# Fitting a nanobody to an acidic Amphi-Trp surface

How does a binder grip a surface crowded with negative charge? On this Amphi-Trp domain-containing protein from Kribbella, the site combines aspartate- and glutamate-rich helices with exposed hydrophobic side chains, so a nanobody must accommodate both.

Target: MDSWRDTASEEAQEALDDLFEAALELAEMQVAKQGGFNPFAVTVTAEGVASVEMTYEEPDISRIFDVLWDGLRAQRDEVAAVAVVADVRIDEDGWTDGIRVEAEHREGIALEIVAPYRRRRLRRSVELGEFGLSEGQRRVW

Starting nanobody: QVQLQESGGGLVQPGGSLRLSCAASGSDEIFFLMGWYRQPPGKQREWVATINSGGLEEYADSVKGRFAISRDNAKNTVYLQMNDLKPEDTAVYYCNARRLGQSSWGQGTQVTVSS

Co-folded model of the target and the binder:
Amino acid sequence: MDSWRDTASEEAQEALDDLFEAALELAEMQVAKQGGFNPFAVTVTAEGVASVEMTYEEPDISRIFDVLWDGLRAQRDEVAAVAVVADVRIDEDGWTDGIRVEAEHREGIALEIVAPYRRRRLRRSVELGEFGLSEGQRRVW
Amino acid sequence: QVQLQESGGGLVQPGGSLRLSCAASGSDEIFFLMGWYRQPPGKQREWVATINSGGLEEYADSVKGRFAISRDNAKNTVYLQMNDLKPEDTAVYYCNARRLGQSSWGQGTQVTVSS
Repeated sequence: MDSWRDTASEEAQEALDDLFEAALELAEMQVAKQGGFNPFAVTVTAEGVASVEMTYEEPDISRIFDVLWDGLRAQRDEVAAVAVVADVRIDEDGWTDGIRVEAEHREGIALEIVAPYRRRRLRRSVELGEFGLSEGQRRVW
Repeated sequence: QVQLQESGGGLVQPGGSLRLSCAASGSDEIFFLMGWYRQPPGKQREWVATINSGGLEEYADSVKGRFAISRDNAKNTVYLQMNDLKPEDTAVYYCNARRLGQSSWGQGTQVTVSS
């Protein structure tokens, strides 16, 4: 039950926190607008510059994840942290949808956050449940 | 410019309690992450606890079960309730707030746990 922050450098903590914030903000915006979203990737450089990468041309959802992760691996020498963000179904305390952020930092940290969500019935905003944090898979570093 | 002001530090006996507060001014925006770090005498600054805008609380192993973090978004304020204080908790405690690549730090408040 050790927190990843106990052993992570301050720079890694900052990069992953920036990454989570950027990922969640964009996902929330798309859920509010469209009720869901297609998977996308986020990167953060050592200087703290965040970028978003999307693919709109892959119709197979399983292929979309492969494309995103391959694209991130191609950038492994240029970025400090990466994430793939997905709209997933969950079954937690009355929540059925979640924003899943699978994140990795070049220092060897891999994390997953799931933010449960529900679109408001008026379709103007998004309600978030309590975020879950768990160990992620290393895919890039 | 965001400014953070800690308060609530002081001298306390082992087993005692303190409540730290940190108010943010200079911005009306909700910070994604707020938290506490501490610098013990002669050591590097270390993480203590954080709380994000989604309510995810994280604690260093050394304080888990004794410290509780909370935030009041309407006041842009983060709190640290410190119970069962020990001499090794002696440090300058710093408030931190983060929003999209920007990190703000307070000036620190001294906590001393001593007989």

Every structure and outcome here comes from computational prediction, with nothing measured in a laboratory. Numbering runs sequentially along each chain. Each variant changes the baseline, the best nanobody so far.

## 1. L33G

Q: Leu33, in CDR1, rests against the target's Asp17. Would L33G bind better or worse?

A: Far worse, the model predicts. No reliable pose emerges. Glycine may leave a gap or loosen the loop.

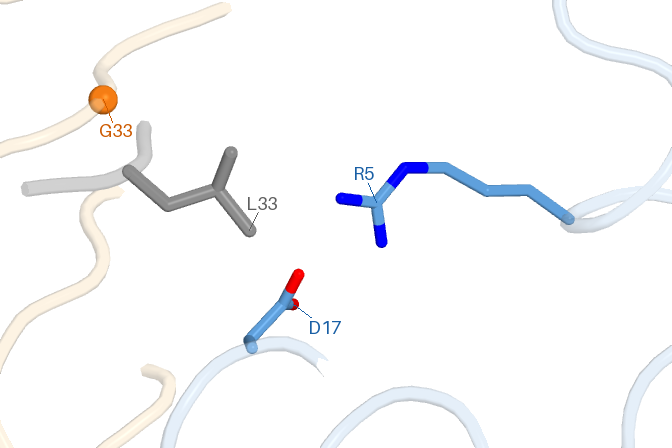
L33G near target Arg5 and Asp17, with the old side chain gray, the new orange and target residues blue. Throughout, dashed lines are the polar contacts of just the one model drawn; a bond that most other predictions lack is treated as absent in the text.

## 2. E29S/L33A

Q: CDR1's Glu29 has no steady partner, while Leu33 meets the target's Asp17. Should E29S/L33A leave binding intact?

A: Predicted binding falls sharply. The model cannot place the nanobody confidently, and neither change can be blamed alone.

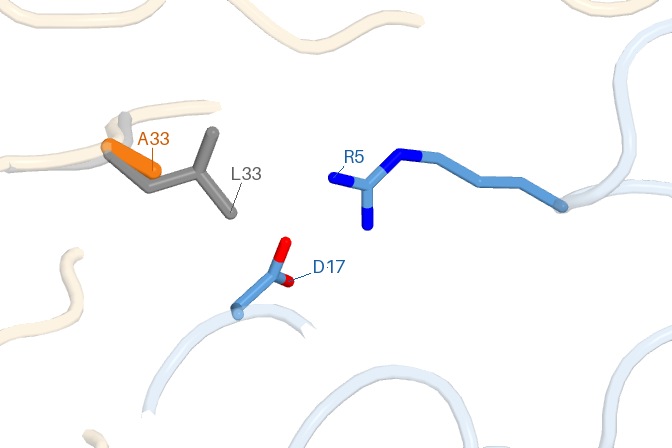
L33A, overlaid on the baseline pose, near target Arg5 and Asp17.

## 3. N52D

Q: Asn52, in CDR2, packs against the target's Phe131. Is binding lost with N52D?

A: Yes, it is predicted to decline steeply. No dependable pose remains. A negative charge probably sits poorly beside an aromatic ring on an acidic surface.

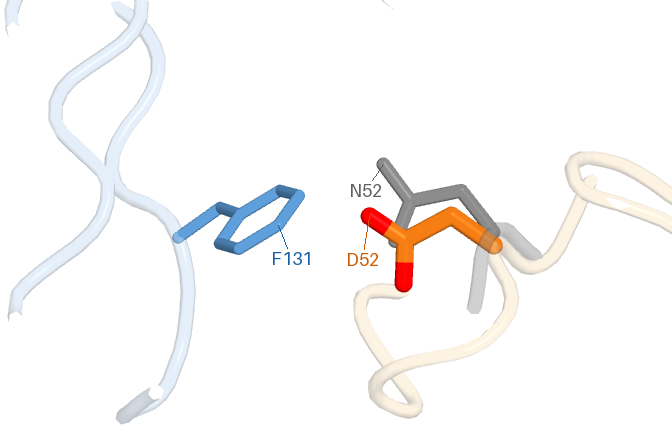
N52D, overlaid on the baseline pose, near target Phe131.

## 4. F32P/R98H

Q: CDR1's Phe32 covers the target's Phe20, Glu21 and Leu24; CDR3's Arg98 forms salt bridges with its Glu14 and Asp18. Would F32P/R98H help or hurt?

A: It hurts badly in the prediction, leaving the pose uncertain. Losing either the ring or the charge could be responsible.

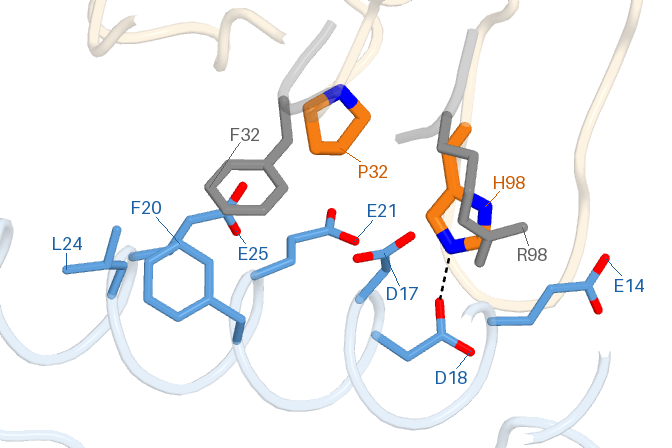
F32P/R98H with target Glu14, Asp18, Phe20, Glu21 and Leu24.

## 5. L100W

Q: Leu100, in CDR3, touches the target's Glu21 and hydrogen-bonds to it through the backbone. Should L100W alter binding?

A: Predicted binding stays about the same, so the baseline stands. Tryptophan keeps those contacts and reaches the target's Glu25, but extra bulk against acidic residues apparently earns little.

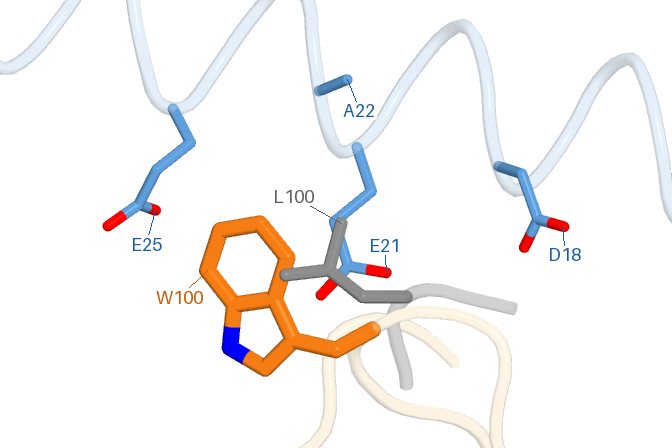
L100W with target Glu21 and Glu25.

## 6. G55R

Q: Gly55, in CDR2, makes no steady target contact. Does G55R cost binding?

A: No, a large gain is predicted, and this becomes the baseline. Arg55 packs against the target's Glu130 and forms a salt bridge with it. A long, positive side chain plausibly extends the interface onto this loop.

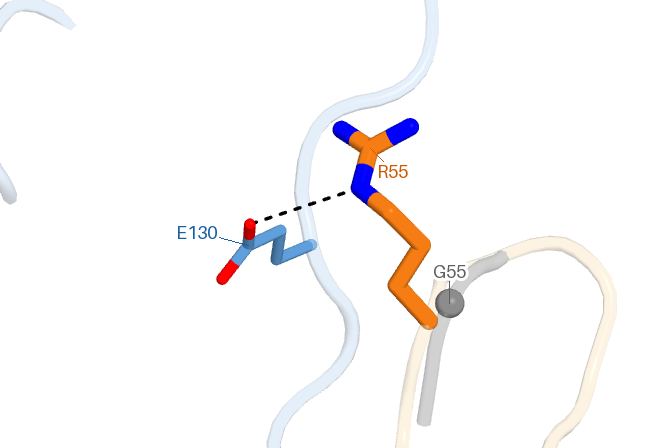
G55R with target Glu130.

## 7. F32P

Q: Phe32 lies across the target's Phe20, Glu21 and Leu24. Would F32P alone bind better or worse?

A: Far worse, by prediction. Of those three partners, proline keeps only Glu21, suggesting that the hydrophobic contacts matter. It may also distort CDR1.

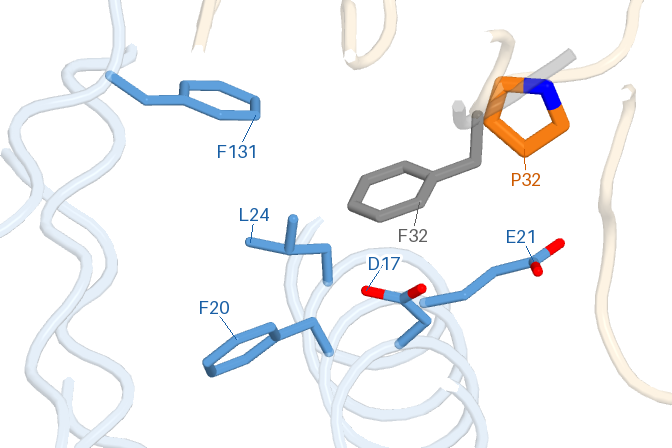
F32P with target Phe20, Glu21 and Leu24.

## 8. L100K

Q: Leu100 now touches the target's Asp18 and keeps its backbone bond to Glu21. Should L100K leave binding intact?

A: Predicted binding improves, and the change is kept. Lys100 preserves the backbone bond and adds a salt bridge to the target's Glu25. Charge seems to offer what tryptophan's bulk does not.

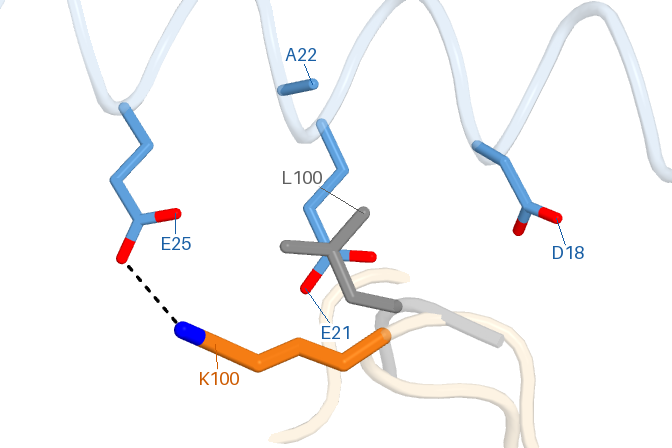
L100K with target Asp18, Glu21 and Glu25.

## 9. L33A/N52L

Q: Leu33 now only grazes the target's Arg5 and Asp17, and Asn52 rests on its Phe131. Is binding lost with L33A/N52L?

A: No, a gain is predicted, and both changes carry forward. Ala33 packs against the target's Asp17, while Leu52 brushes several target residues, including Phe20, Ile113 and Phe131. The nanobody's Tyr37 gains contacts with target Glu10 and Gln13.

Shrinking one side chain may make room for the other, though neither earns credit alone. Since L33A also appears in variant 2, its effect may depend on context.

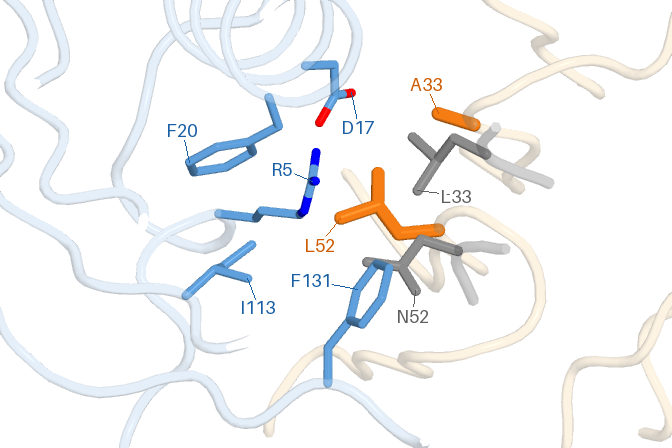
L33A/N52L with target Arg5, Asp17, Phe20, Ile113 and Phe131.

## 10. F32R

Q: Phe32 touches the target's acidic Glu21 as well as Phe20 and Leu24. Would F32R bind better or worse?

A: Much worse, the model predicts. Arginine retains only Glu21, and the nanobody's Arg45 loses its salt bridge to target Glu10. Positive charge seems a poor substitute for hydrophobic packing.

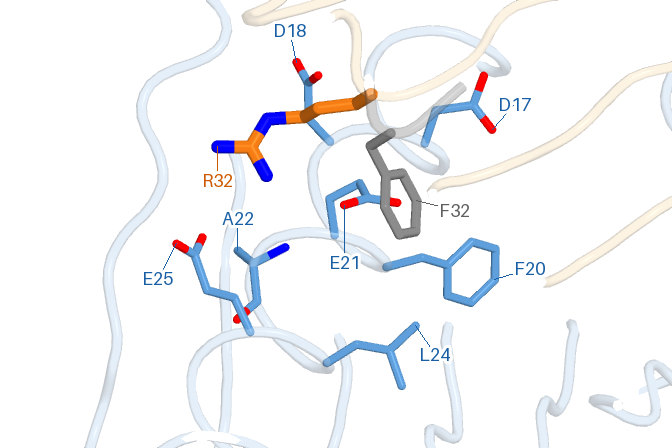
F32R with target Phe20, Glu21 and Leu24.

## 11. L56I

Q: Leu56, in CDR2, packs against the target's Phe131 and Leu133. Should L56I alter binding?

A: Yes, for the worse, according to the model. Isoleucine keeps both partners, so the contacts offer little explanation. Its branch nearer the backbone may fit less well.

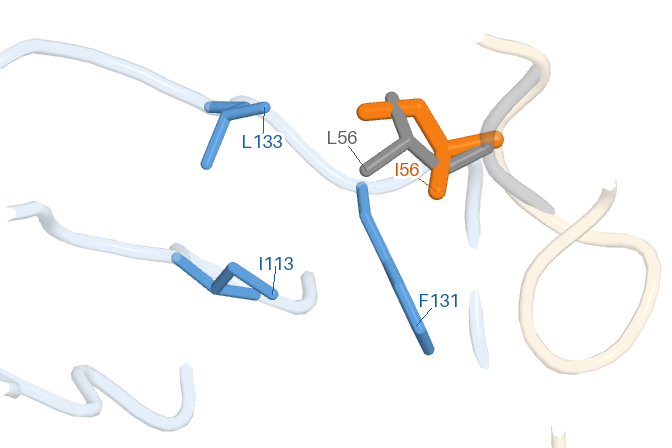
L56I with target Ile113, Phe131 and Leu133.

## 12. T50Y/G101P

Q: CDR2's Thr50 rests on the target's Arg5, and CDR3's Gly101 bonds through its backbone to target Asp18. Is binding lost with T50Y/G101P?

A: Yes, a steep decline is predicted. Tyr50 still meets Arg5, but Pro101 has no steady contact and Lys100 loses its bonds to target Glu21 and Glu25. Proline lacks a backbone NH and may reshape CDR3, although tyrosine's bulk could contribute.

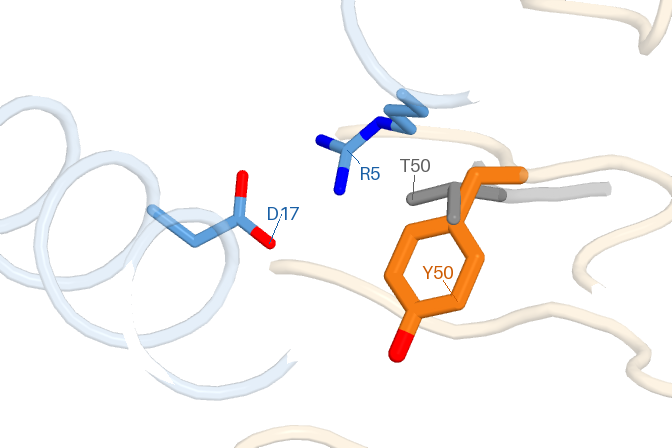
T50Y with target Arg5 and Asp17.

## 13. F32K

Q: Phe32 still spans the target's Phe20, Glu21 and Leu24. Would F32K help or hurt?

A: It greatly weakens predicted binding. Lysine forms a salt bridge with Glu21, but the pose shifts and both hydrophobic partners are lost. One ion pair apparently cannot replace them.

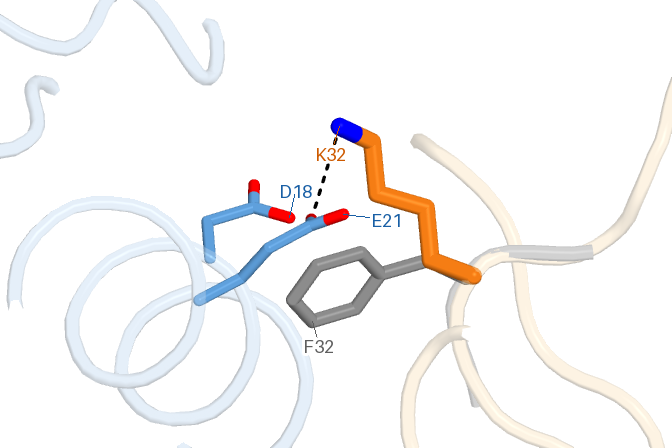
F32K with target Asp18 and Glu21, the baseline nanobody overlaid on the variant's pose.

## 14. R98Y

Q: Arg98 now touches the target's Glu14 and pairs with Asp17, though it lies near the target's positive Arg5. Should R98Y leave binding intact?

A: Predicted binding drops sharply, with no trustworthy pose. Neutral tyrosine cannot form the salt bridge, which probably outweighs any repulsion relieved.

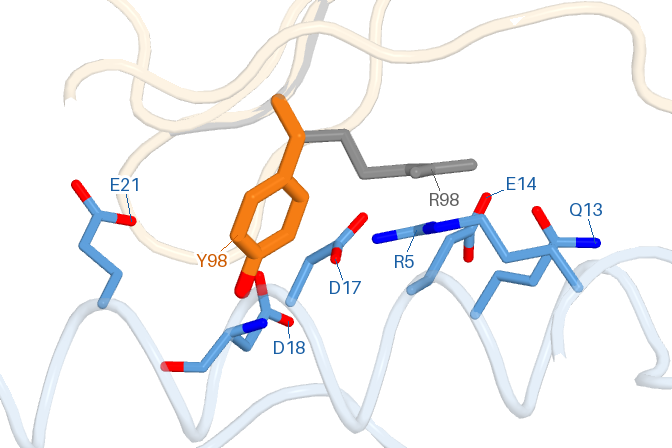
R98Y, overlaid on the baseline pose, near target Arg5, Glu14 and Asp17.

## 15. F32D

Q: Does F32D, replacing the ring that meets the target's Phe20, Glu21 and Leu24, cost binding?

A: Yes, heavily, in the prediction. The nanobody adopts a different pose, with Asp32 beside the target's Phe65, Arg100 and Glu102. At the original site, aspartate would presumably repel Glu21 and cover the hydrophobic patch poorly.

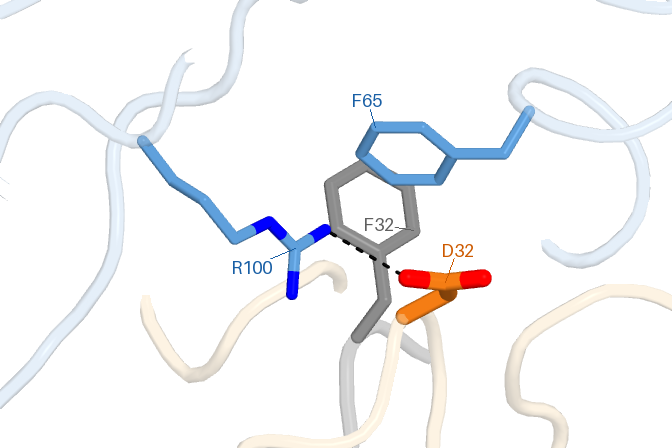
F32D with target Phe65 and Arg100, the baseline nanobody overlaid on the variant's pose.

## 16. R98H

Q: Arg98 reaches the target's Glu14 and Asp17. Would R98H alone bind better or worse?

A: Far worse, the model predicts. The pose shifts and His98 lands on the target's Ile61. Shorter and mostly uncharged, histidine probably cannot hold the acidic helix.

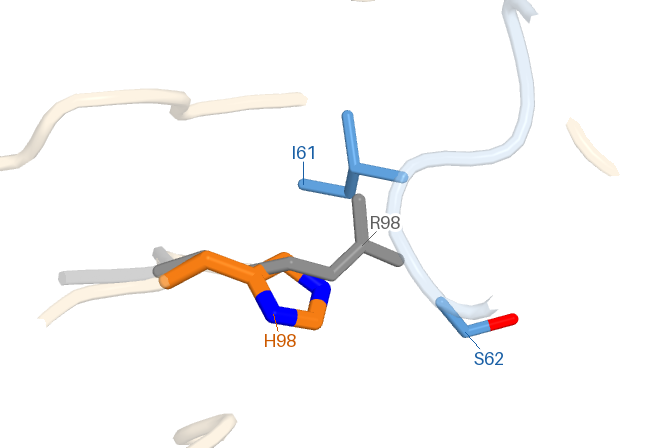
R98H with target Ile61 and Ser62, the baseline nanobody overlaid on the variant's pose.

## 17. S53D/R55K

Q: CDR2's Ser53 touches the target's Phe131. Arg55 now packs against target Leu128 and Phe131 and hydrogen-bonds to their backbones. Should S53D/R55K alter binding?

A: Predicted binding is about the same, and the baseline stays. Lysine reproduces arginine's contacts, while Asp53 keeps Phe131 but lies near the target's like-charged Glu28. Both seem tolerated, though opposing effects could cancel.

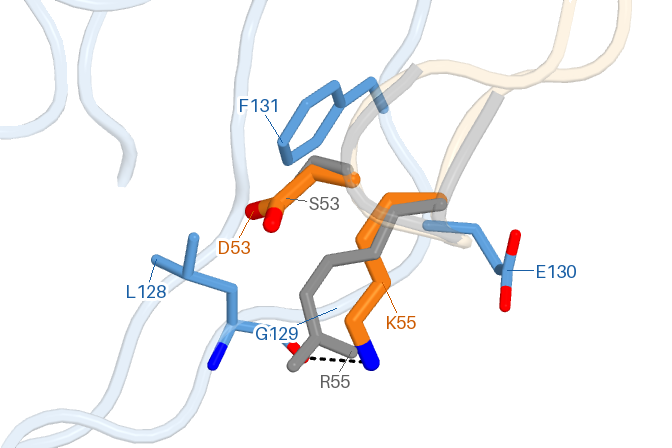
S53D/R55K with target Leu128, Glu130 and Phe131.

## What this target wants

The best design is variant 9, carrying L33A/N52L/G55R/L100K, and it is predicted to bind far better than the starting nanobody.

Final nanobody: QVQLQESGGGLVQPGGSLRLSCAASGSDEIFFAMGWYRQPPGKQREWVATILSGRLEEYADSVKGRFAISRDNAKNTVYLQMNDLKPEDTAVYYCNARRKGQSSWGQGTQVTVSS

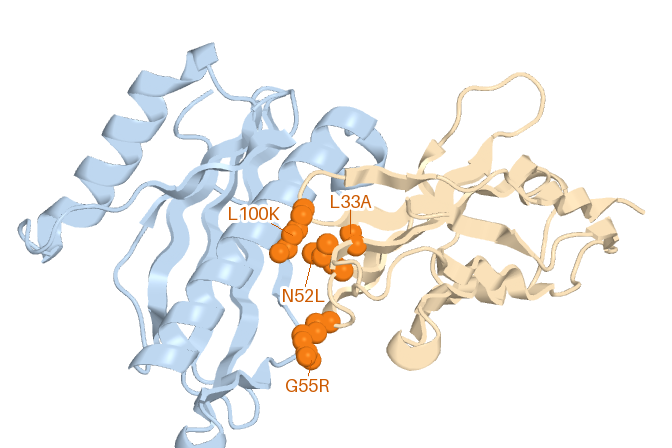
The final complex, with the target pale blue, the nanobody pale orange and changed side chains as orange spheres.

The predictions favor hydrophobic side chains over the target's nonpolar patches: Phe32 on Phe20 and Leu24, and Leu56 on Phe131 and Leu133. They also favor Ala33 and Leu52 as a pair.

Along the target's acidic helix, they favor long, positive side chains: Arg98 near Glu14 and Asp17, and Lys100 at Glu25. Position 55 suits arginine, and perhaps lysine, against the target's Leu128 and Phe131; its early salt bridge to Glu130 does not persist. The nanobody's Tyr37, Arg45, Trp47 and Glu58 also contact the target but remain untested.

On the nanobody, the predictions argue against charge or proline at 32, glycine at 33, aspartate at 52, isoleucine at 56, tyrosine or histidine at 98, and the T50Y/G101P pair. Even on this acidic target, positive charge is favored only where it leaves hydrophobic patches covered.